# Designing a Two-Helix Minibinder Against ADP-Ribosylation Factor-Like 5A

The target is ADP-ribosylation factor-like 5A, a small GTP-binding protein of the ARF family: MGIIFTKLWRLFNHQEHKVIIVGLDNAGKTTILYQFSMNEVVHTSPTIGSNVEEIVVNNTHFLMWDIGGQESLRSSWNTYYTNTEFVIVVVDSTDRERISVTREELYRMLAHEDLKKAGLLIFANKQDVKGCLTVAEISQSLQLTSVKDHQWHIQACCALTGEGLCQGLEWMMSRLRVR

The binder is a 76-residue minibinder, and its starting sequence is: DERIEEEIEELEEYIEQLRRMLIELRREYRRLRAEGIGKDSPEVREIIREIEEVFDEYRKVHKKLKKAMKRAAARA

Predicted starting complex, target first:
């Protein structure tokens, strides 16, 4: 795990990247980001705007925020879409009640001109919990097969243990070469 | 000046300590799983709980570090 993660870091950090991470509160966004940065020096920046956090890991700028809570902030989020290569959406696989909120925000983001070419990576987090939504159920609820204009991948993971994160990162890296 | 810089250094040291704890805990998790001990076993669930507790502290300390860095930048 550590050696494979280091190889992915070298490939990922070869160029400067901009990646957006979004999800509902408690979906596991921060845990996933810190897993990506576990063995690296993380350059943190002051909060930049209403609930948007920037974390720079080597050459990659991660912009992170919670979706679904404050509609008045939505226009401020649009300013961060410029030159974004990937949108990472983190879903709590145990949160059956709010997946439709995530779907609505996802499609609103994908409709934005500045995200027209962005790739979409879905982390189905908390897959270690019995009774969680399956990857198939999450894909159906998010209507991912209807997403025709973006390359997308859904990845089962457990952010706390790191399982599944390398596979998602590897998929994302393979798409960066197309740029 | 020096007090802010000392706070930043202390927070960075604590973050590094927490990183080492996380690495050790995840190594133990991998060891148990490689031995065939299942995800629902008391041992694995306890390790996951400990990982979560350390990540919660890690997250809190990172927020404090960001606030301290913002204060340091505001004085420049």
């Amino acid at each position: 795990m550590g050696i494979i993660f280091t190889k992915l870091w070298r490939l990922f950090n070869h160029q400067e990247h901009k990646v957006i991470i979004v999800g509902l509160d408690n979906a596991g966004k921060t845990t996933i980001l810190y897993q990506f940065s576990m063995n690296e020096v993380v350059h943190t920046s002051p909060t930049i705007g209403s609930n948007v956090e920037e974390i720079v890991v080597n050459n990659t700028h991660f912009l992170m925020w919670d979706i679904g809570g404050q509609e008045s902030l939505r226009s401020s989020w649009n300013t961060y879409y410029t030159n974004t290569e990937f949108v990472i959406v983190v879903v709590d696989s145990t949160d059956r009640e709010r997946i439709s909120v995530t779907r609505e925000e996802l499609y609103r983001m994908l409709a934005h001109e500045d995200l027209k070419k962005a790739g979409l990576l879905i982390f189905a987090n908390k897959q270690d919990v019995k009774g969680c939504l399956t990857v198939a159920e999450i894909s159906q609820s998010l209507q991912l097969t209807s997403v025709k204009d973006h390359q997308w991948h859904i990845q089962a993971c457990c952010a706390l243990t790191g399982e599944g994160l390398c596979q998602g990162l590897e998929w994302m890296m393979s798409r960066l070469r197309v740029r | 000046d020096e007090r802010i810089e000392e706070e930043i250094e202390e927070l960075e040291e604590y973050i590094e300590q927490l990183r080492r704890m996380l690495i050790e805990l995840r190594r133990e998790y991998r060891r148990l799983r490689a031995e065939g001990i299942g995800k629902d076993s008391p041992e694995v669930r306890e390790i996951i709980r400990e990982i979560e507790e350390v990540f919660d502290e890690y997250r809190k300390v990172h927020k404090k570090l960001k606030k301290a860095m913002k204060r340091a930048a505001a004085r420049a």

The site on the target combines a helix face (Thr30, Thr31, Tyr34, Gln35, Met38), the strand residues Glu53 and Ile55, and several loops, chiefly Met1 to Ile3 and Ala159 to Glu163. It offers greasy surface at Met38, Tyr34 and Leu160, and negative charge at Glu53 and Glu163. The binder meets it with two helices. Helix 1 lies along Met38, Gln35 and the 159–163 loop; helix 2 reaches from Leu160 across Thr30, Thr31 and Tyr34 to Glu53. All structures here are computed models, and whether an edit strengthens or weakens binding is likewise a prediction that no experiment has confirmed.

Each variant is compared with the parent sequence, meaning the best design so far.

1. Once arginine 19 to isoleucine is made, the binder is predicted to grip the target more loosely than the parent sequence does. On helix 1, Arg19 lies against the target's Met38 and hydrogen-bonds to the backbone of Glu40. The model gives Ile19 no dependable placement. Isoleucine cannot make a side-chain hydrogen bond, which probably accounts for part of the loss. The parent sequence stays as it was.

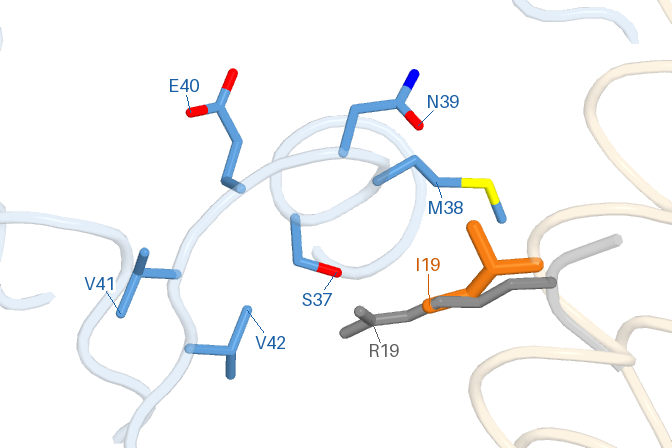
Arginine 19 to isoleucine near target residues Met38, Asn39 and Glu40, with the old side chain gray, the new one orange and the target blue. Here and below, any dashes link polar atoms that lie close in one sampled model; only those that persist from model to model count as bonds in the text.

2. Introducing phenylalanine 55 to histidine into the binder is predicted to decrease its affinity for the target. Phe55, on helix 2, touches the target's Thr31, Tyr34, Gln35 and Leu160. His55 keeps only Thr31, to which it also hydrogen-bonds. The smaller, more polar ring likely suits this largely greasy pocket less well. The edit is not kept.

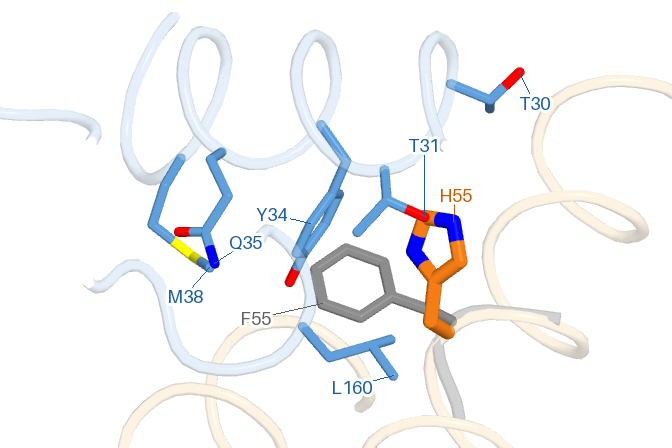
Phenylalanine 55 to histidine near target residues Thr31, Tyr34, Gln35 and Leu160.

3. It is the variant with arginine 26 to glutamate, tyrosine 58 to methionine and arginine 59 to glutamine whose binding is assessed here, and that binding is predicted to be far weaker than that of the parent sequence. Arg26 had met the target's Gln35 and Met38, Tyr58 had met Tyr34, and Arg59 had met Thr30 and Thr31. None of the replacements is placed with confidence. Losing three contact points together may explain the size of the drop, but the edits cannot be judged separately. All three are dropped.

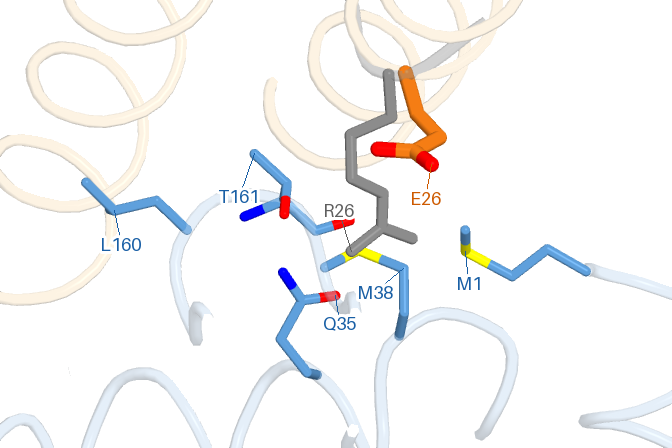
Arginine 26 to glutamate, with the variant laid onto the earlier design's pose, near target residues Gln35, Met38 and Leu160.

4. Aspartate 40 to threonine is predicted to render the binder neither more nor less potent at binding the target. Residue 40 sits in the loop joining the helices, and neither side chain makes a lasting contact with the target. A position this detached probably has little influence. The parent sequence keeps its aspartate.

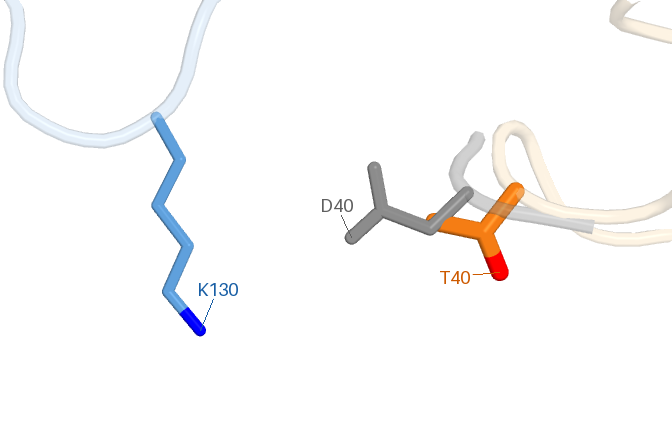
Aspartate 40 to threonine in the binder's loop, with target residue Lys130.

5. If isoleucine 48 to glutamate is introduced into the binder, binding to the target is predicted to weaken greatly. Ile48, on helix 2, rests on the target's Thr161, whereas Glu48 has no reliable position there. A negative charge is probably a poor substitute for a greasy side chain at this contact. Isoleucine remains.

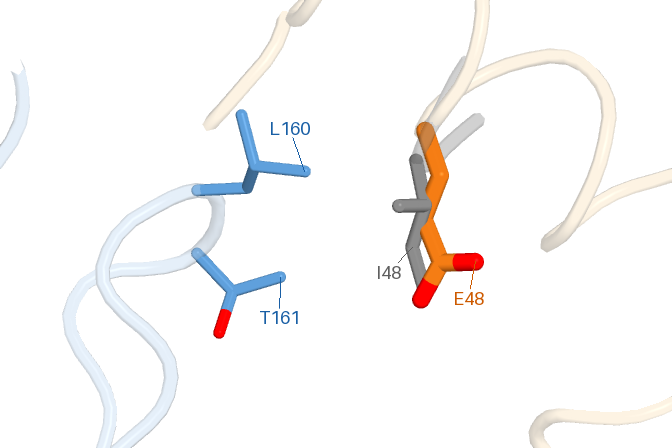
Isoleucine 48 to glutamate near target residues Leu160 and Thr161.

6. Once arginine 59 to isoleucine is made, the binder is predicted to grip the target more tightly than the parent sequence does. Arg59, on helix 2, touched the target's Thr30 and hydrogen-bonded to Thr31. Ile59 gives up that bond but touches both Thr30 and Tyr34. The gain plausibly comes from greasy contact with Tyr34's ring. The edit is carried forward into a new parent sequence.

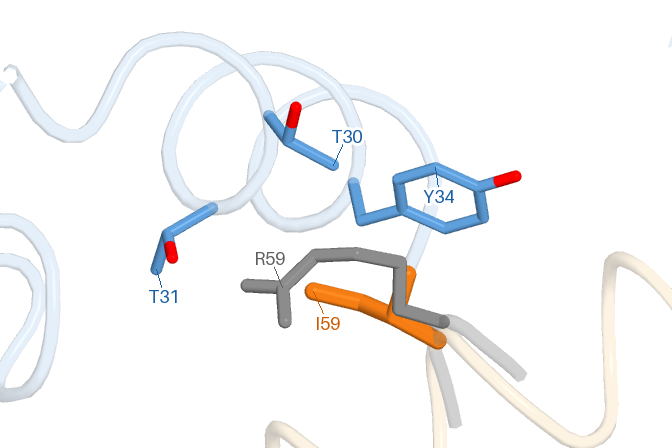
Arginine 59 to isoleucine near target residues Thr30, Thr31 and Tyr34.

7. Introducing tyrosine 29 to arginine, phenylalanine 55 to tryptophan and lysine 66 to asparagine into the binder is predicted to decrease its affinity for the target. Tyr29 had touched Thr161 and hydrogen-bonded to Glu163; Arg29 only grazes Thr161. Trp55 keeps the phenylalanine's contacts and adds Leu160. Asn66 swaps a salt bridge with Glu53 for a hydrogen bond to Thr44, although the binder's Lys63 now pairs with Glu53. The losses at 29 and 66 may outweigh the gain at 55, but the edits are not separated. None is kept.

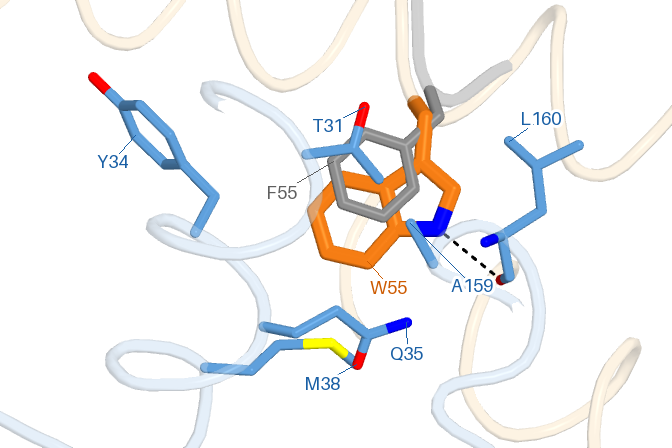
Phenylalanine 55 to tryptophan, one of three edits, near target residues Tyr34, Met38 and Leu160.

8. It is the variant with arginine 26 to glutamine, arginine 30 to tyrosine and phenylalanine 55 to tryptophan whose binding is assessed here, and that binding is predicted to be stronger than that of the parent sequence. Gln26 exchanges a hydrogen bond to Gln35 for one to the backbone of Leu160. Arg30 had no lasting contact; Tyr30 touches Met1 and Glu163 and hydrogen-bonds to the backbone of Thr161 and Glu163. Trp55 adds Leu160 to its predecessor's contacts. The added aromatic surface may help, though credit cannot be divided here. All three edits enter the parent sequence.

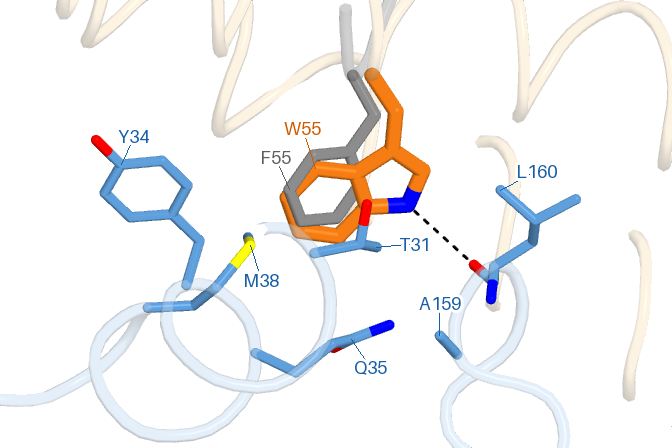
Phenylalanine 55 to tryptophan, alongside two other edits, near target residues Thr31, Gln35 and Leu160.

9. Leucine 22 to lysine is predicted to render the binder far less potent at binding the target. Leu22, on helix 1, lies against the target's Met38. Lys22 makes no lasting contact, and the neighboring Ile23 loses its own touch on Met38. A charged side chain is probably a bad match for this greasy residue. Leucine stays.

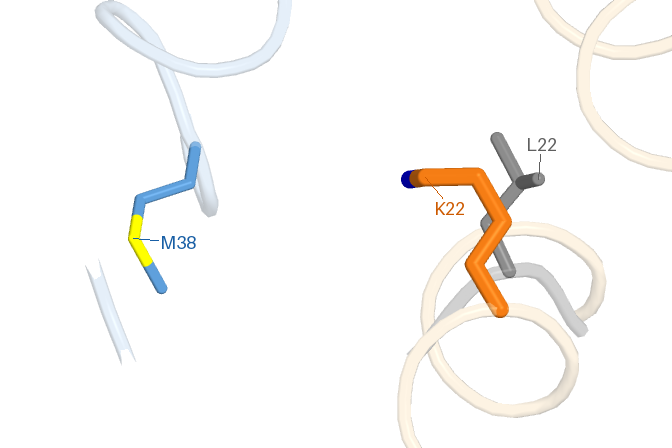
Leucine 22 to lysine near target residue Met38.

10. If glutamate 52 to tyrosine is introduced into the binder, binding to the target is predicted to weaken. On helix 2, both Glu52 and Tyr52 touch the target's Leu160, so the direct contact survives. Ile23, on the other helix, loses Met38, but the contacts do not show why. The edit is set aside.

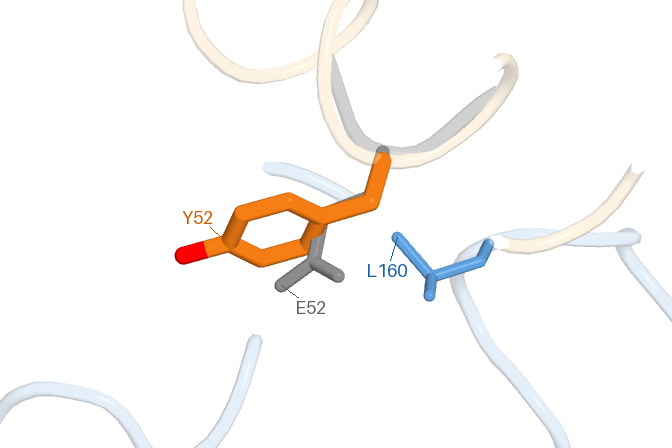
Glutamate 52 to tyrosine near target residue Leu160.

11. Once isoleucine 59 to tryptophan is made, the binder is predicted to grip the target far more loosely than the parent sequence does. Ile59 touches the target's Thr30 and Tyr34; Trp59 cannot be placed with confidence. The much larger side chain may simply be too big for this spot. Isoleucine is retained.

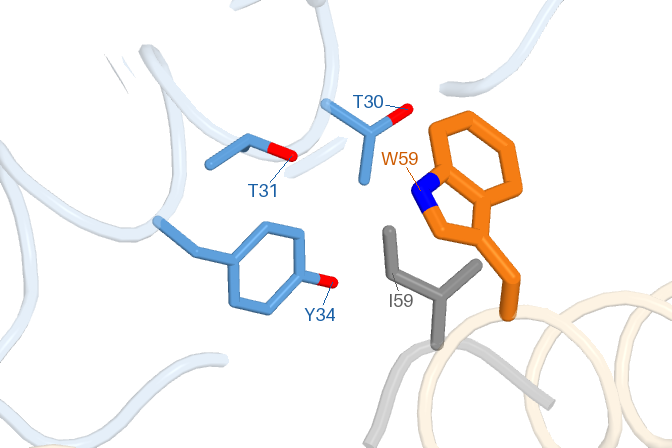
Isoleucine 59 to tryptophan near target residues Thr30, Thr31 and Tyr34.

12. Introducing tyrosine 30 to phenylalanine into the binder is predicted to leave its affinity for the target unchanged. Phe30 loses the hydrogen bonds to the backbone of Thr161 and Glu163, yet it still touches Met1 and Glu163 and adds contact with Thr161. The aromatic ring therefore seems to matter more than the hydroxyl. The parent sequence keeps tyrosine.

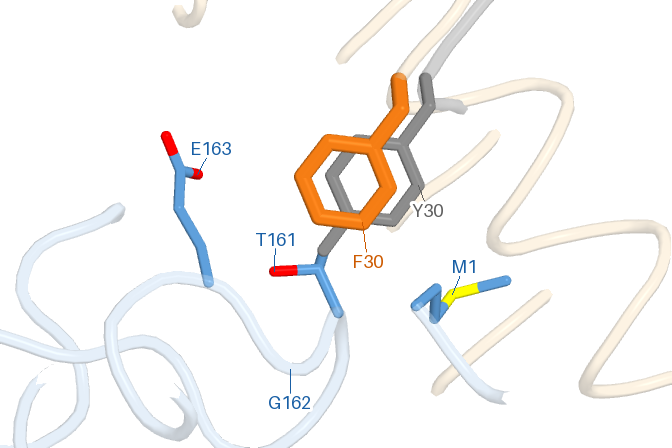
Tyrosine 30 to phenylalanine near target residues Met1, Thr161 and Glu163.

13. It is the glutamine 26 to arginine variant whose binding is assessed here, and that binding is predicted to be weaker than that of the parent sequence. Arg26 gives up the hydrogen bond to the backbone of Leu160, but bonds to Gln35 and touches Thr161. Ile23 again loses Met38. The contacts at position 26 alone do not explain the decline. Glutamine stays.

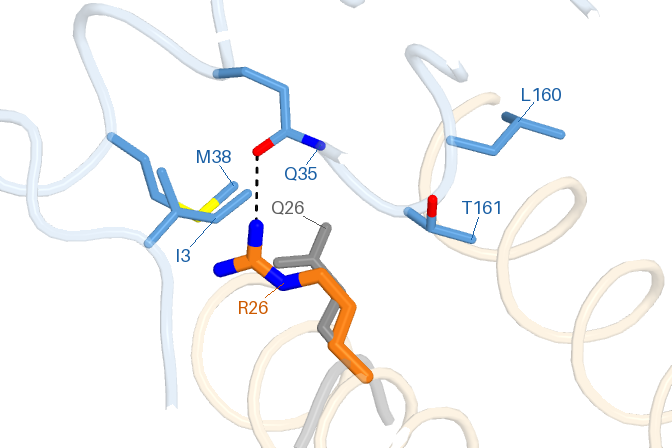
Glutamine 26 to arginine near target residues Gln35, Leu160 and Thr161.

14. Arginine 19 to phenylalanine is predicted to render the binder less potent at binding the target. Arg19 now touches Met38 and hydrogen-bonds to Asn39. Phe19 touches both residues but cannot form the side-chain hydrogen bond, a likely part of the cost. Tyr30 also loses Met1. Arginine is kept.

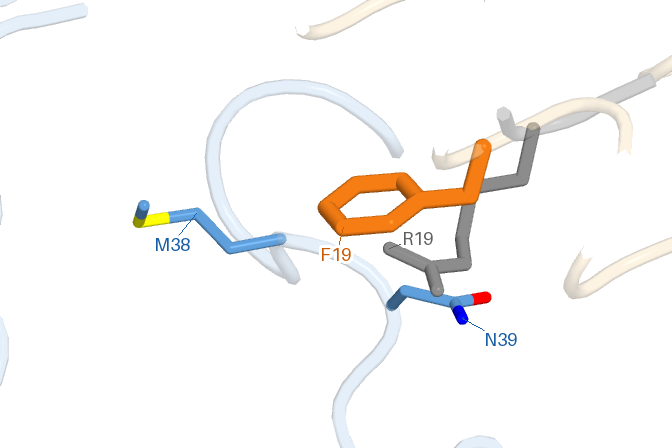
Arginine 19 to phenylalanine near target residues Met38 and Asn39.

15. If isoleucine 23 to phenylalanine, tyrosine 29 to valine and isoleucine 59 to alanine are introduced into the binder, binding to the target is predicted to weaken greatly. Phe23 loses Met38, Val29 loses Thr161 and Glu163, and Ala59 retains only a faint touch on Tyr34. Less contact on both helices is a likely cause, but no single edit can be blamed. The parent sequence is unchanged.

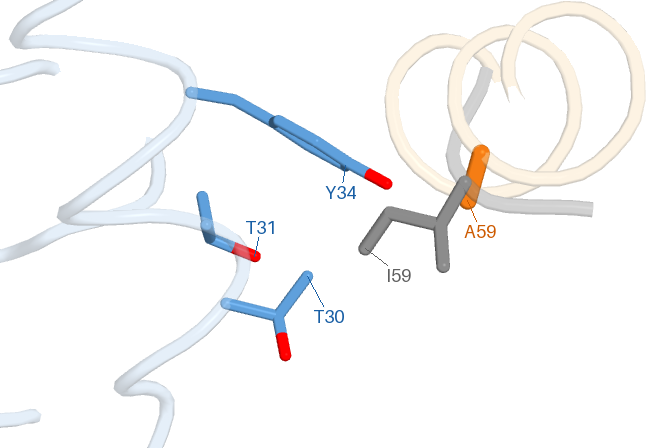
Isoleucine 59 to alanine, one of three edits, near target residues Thr30 and Tyr34.

16. Once isoleucine 51 to leucine is made, the binder is predicted to grip the target more tightly than the parent sequence does. Ile51, on helix 2, touches the target's Leu160; Leu51 touches Leu160 and Thr161. This slightly wider greasy contact may be the reason, even though Gln26 loses its hydrogen bond to the backbone of Leu160. Leucine 51 joins the parent sequence.

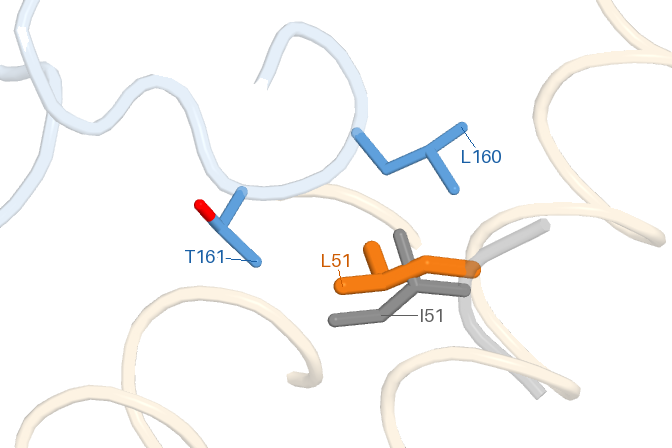
Isoleucine 51 to leucine near target residues Leu160 and Thr161.

17. Introducing leucine 22 to isoleucine, aspartate 40 to glutamate and lysine 63 to arginine into the binder is predicted to leave its affinity for the target about the same. Ile22 still touches Met38, Glu40 loses a faint touch on Lys130, and Arg63 gains a salt bridge with Glu53. Lys66 already pairs with Glu53 in the parent sequence, so a second positive partner may add little. The edits are not adopted.

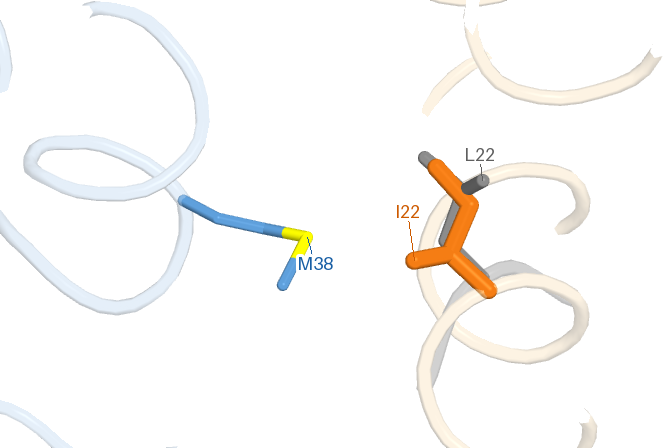
Leucine 22 to isoleucine, one of three edits, near target residue Met38.

The best design is therefore the parent sequence with leucine 51, which also carries glutamine 26, tyrosine 30, tryptophan 55 and isoleucine 59. It is predicted to bind far more strongly than the starting design: DERIEEEIEELEEYIEQLRRMLIELQREYYRLRAEGIGKDSPEVREIIRELEEVWDEYIKVHKKLKKAMKRAAARA

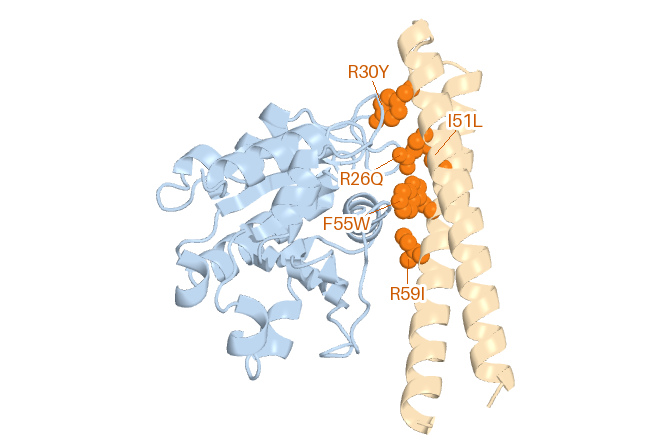
The whole final complex, with the target pale blue, the binder pale orange and the side chains that differ from the start shown as orange spheres.

What the predictions favor is a greasy core with polar contacts around it. Against Met38, position 22 needs an aliphatic side chain and not lysine, while position 19 favors arginine over isoleucine or phenylalanine. Near Leu160 and Thr161, position 48 should avoid glutamate, position 51 prefers leucine to isoleucine, and position 52 does better with glutamate than with tyrosine. Position 55 wants a large, greasy aromatic; histidine falls short, and tryptophan's advantage over phenylalanine was seen only among other edits. Position 59 suits a mid-sized aliphatic such as isoleucine: arginine is weaker, tryptophan far worse, and alanine did badly in company. At position 30 an aromatic ring appears sufficient, with or without its hydroxyl, and at position 26 glutamine beats arginine. Tyr29 beside Glu163 and Lys66 beside Glu53 look worth keeping, but they were changed only in combination, so that advice is tentative. The loop at position 40 appears free to vary.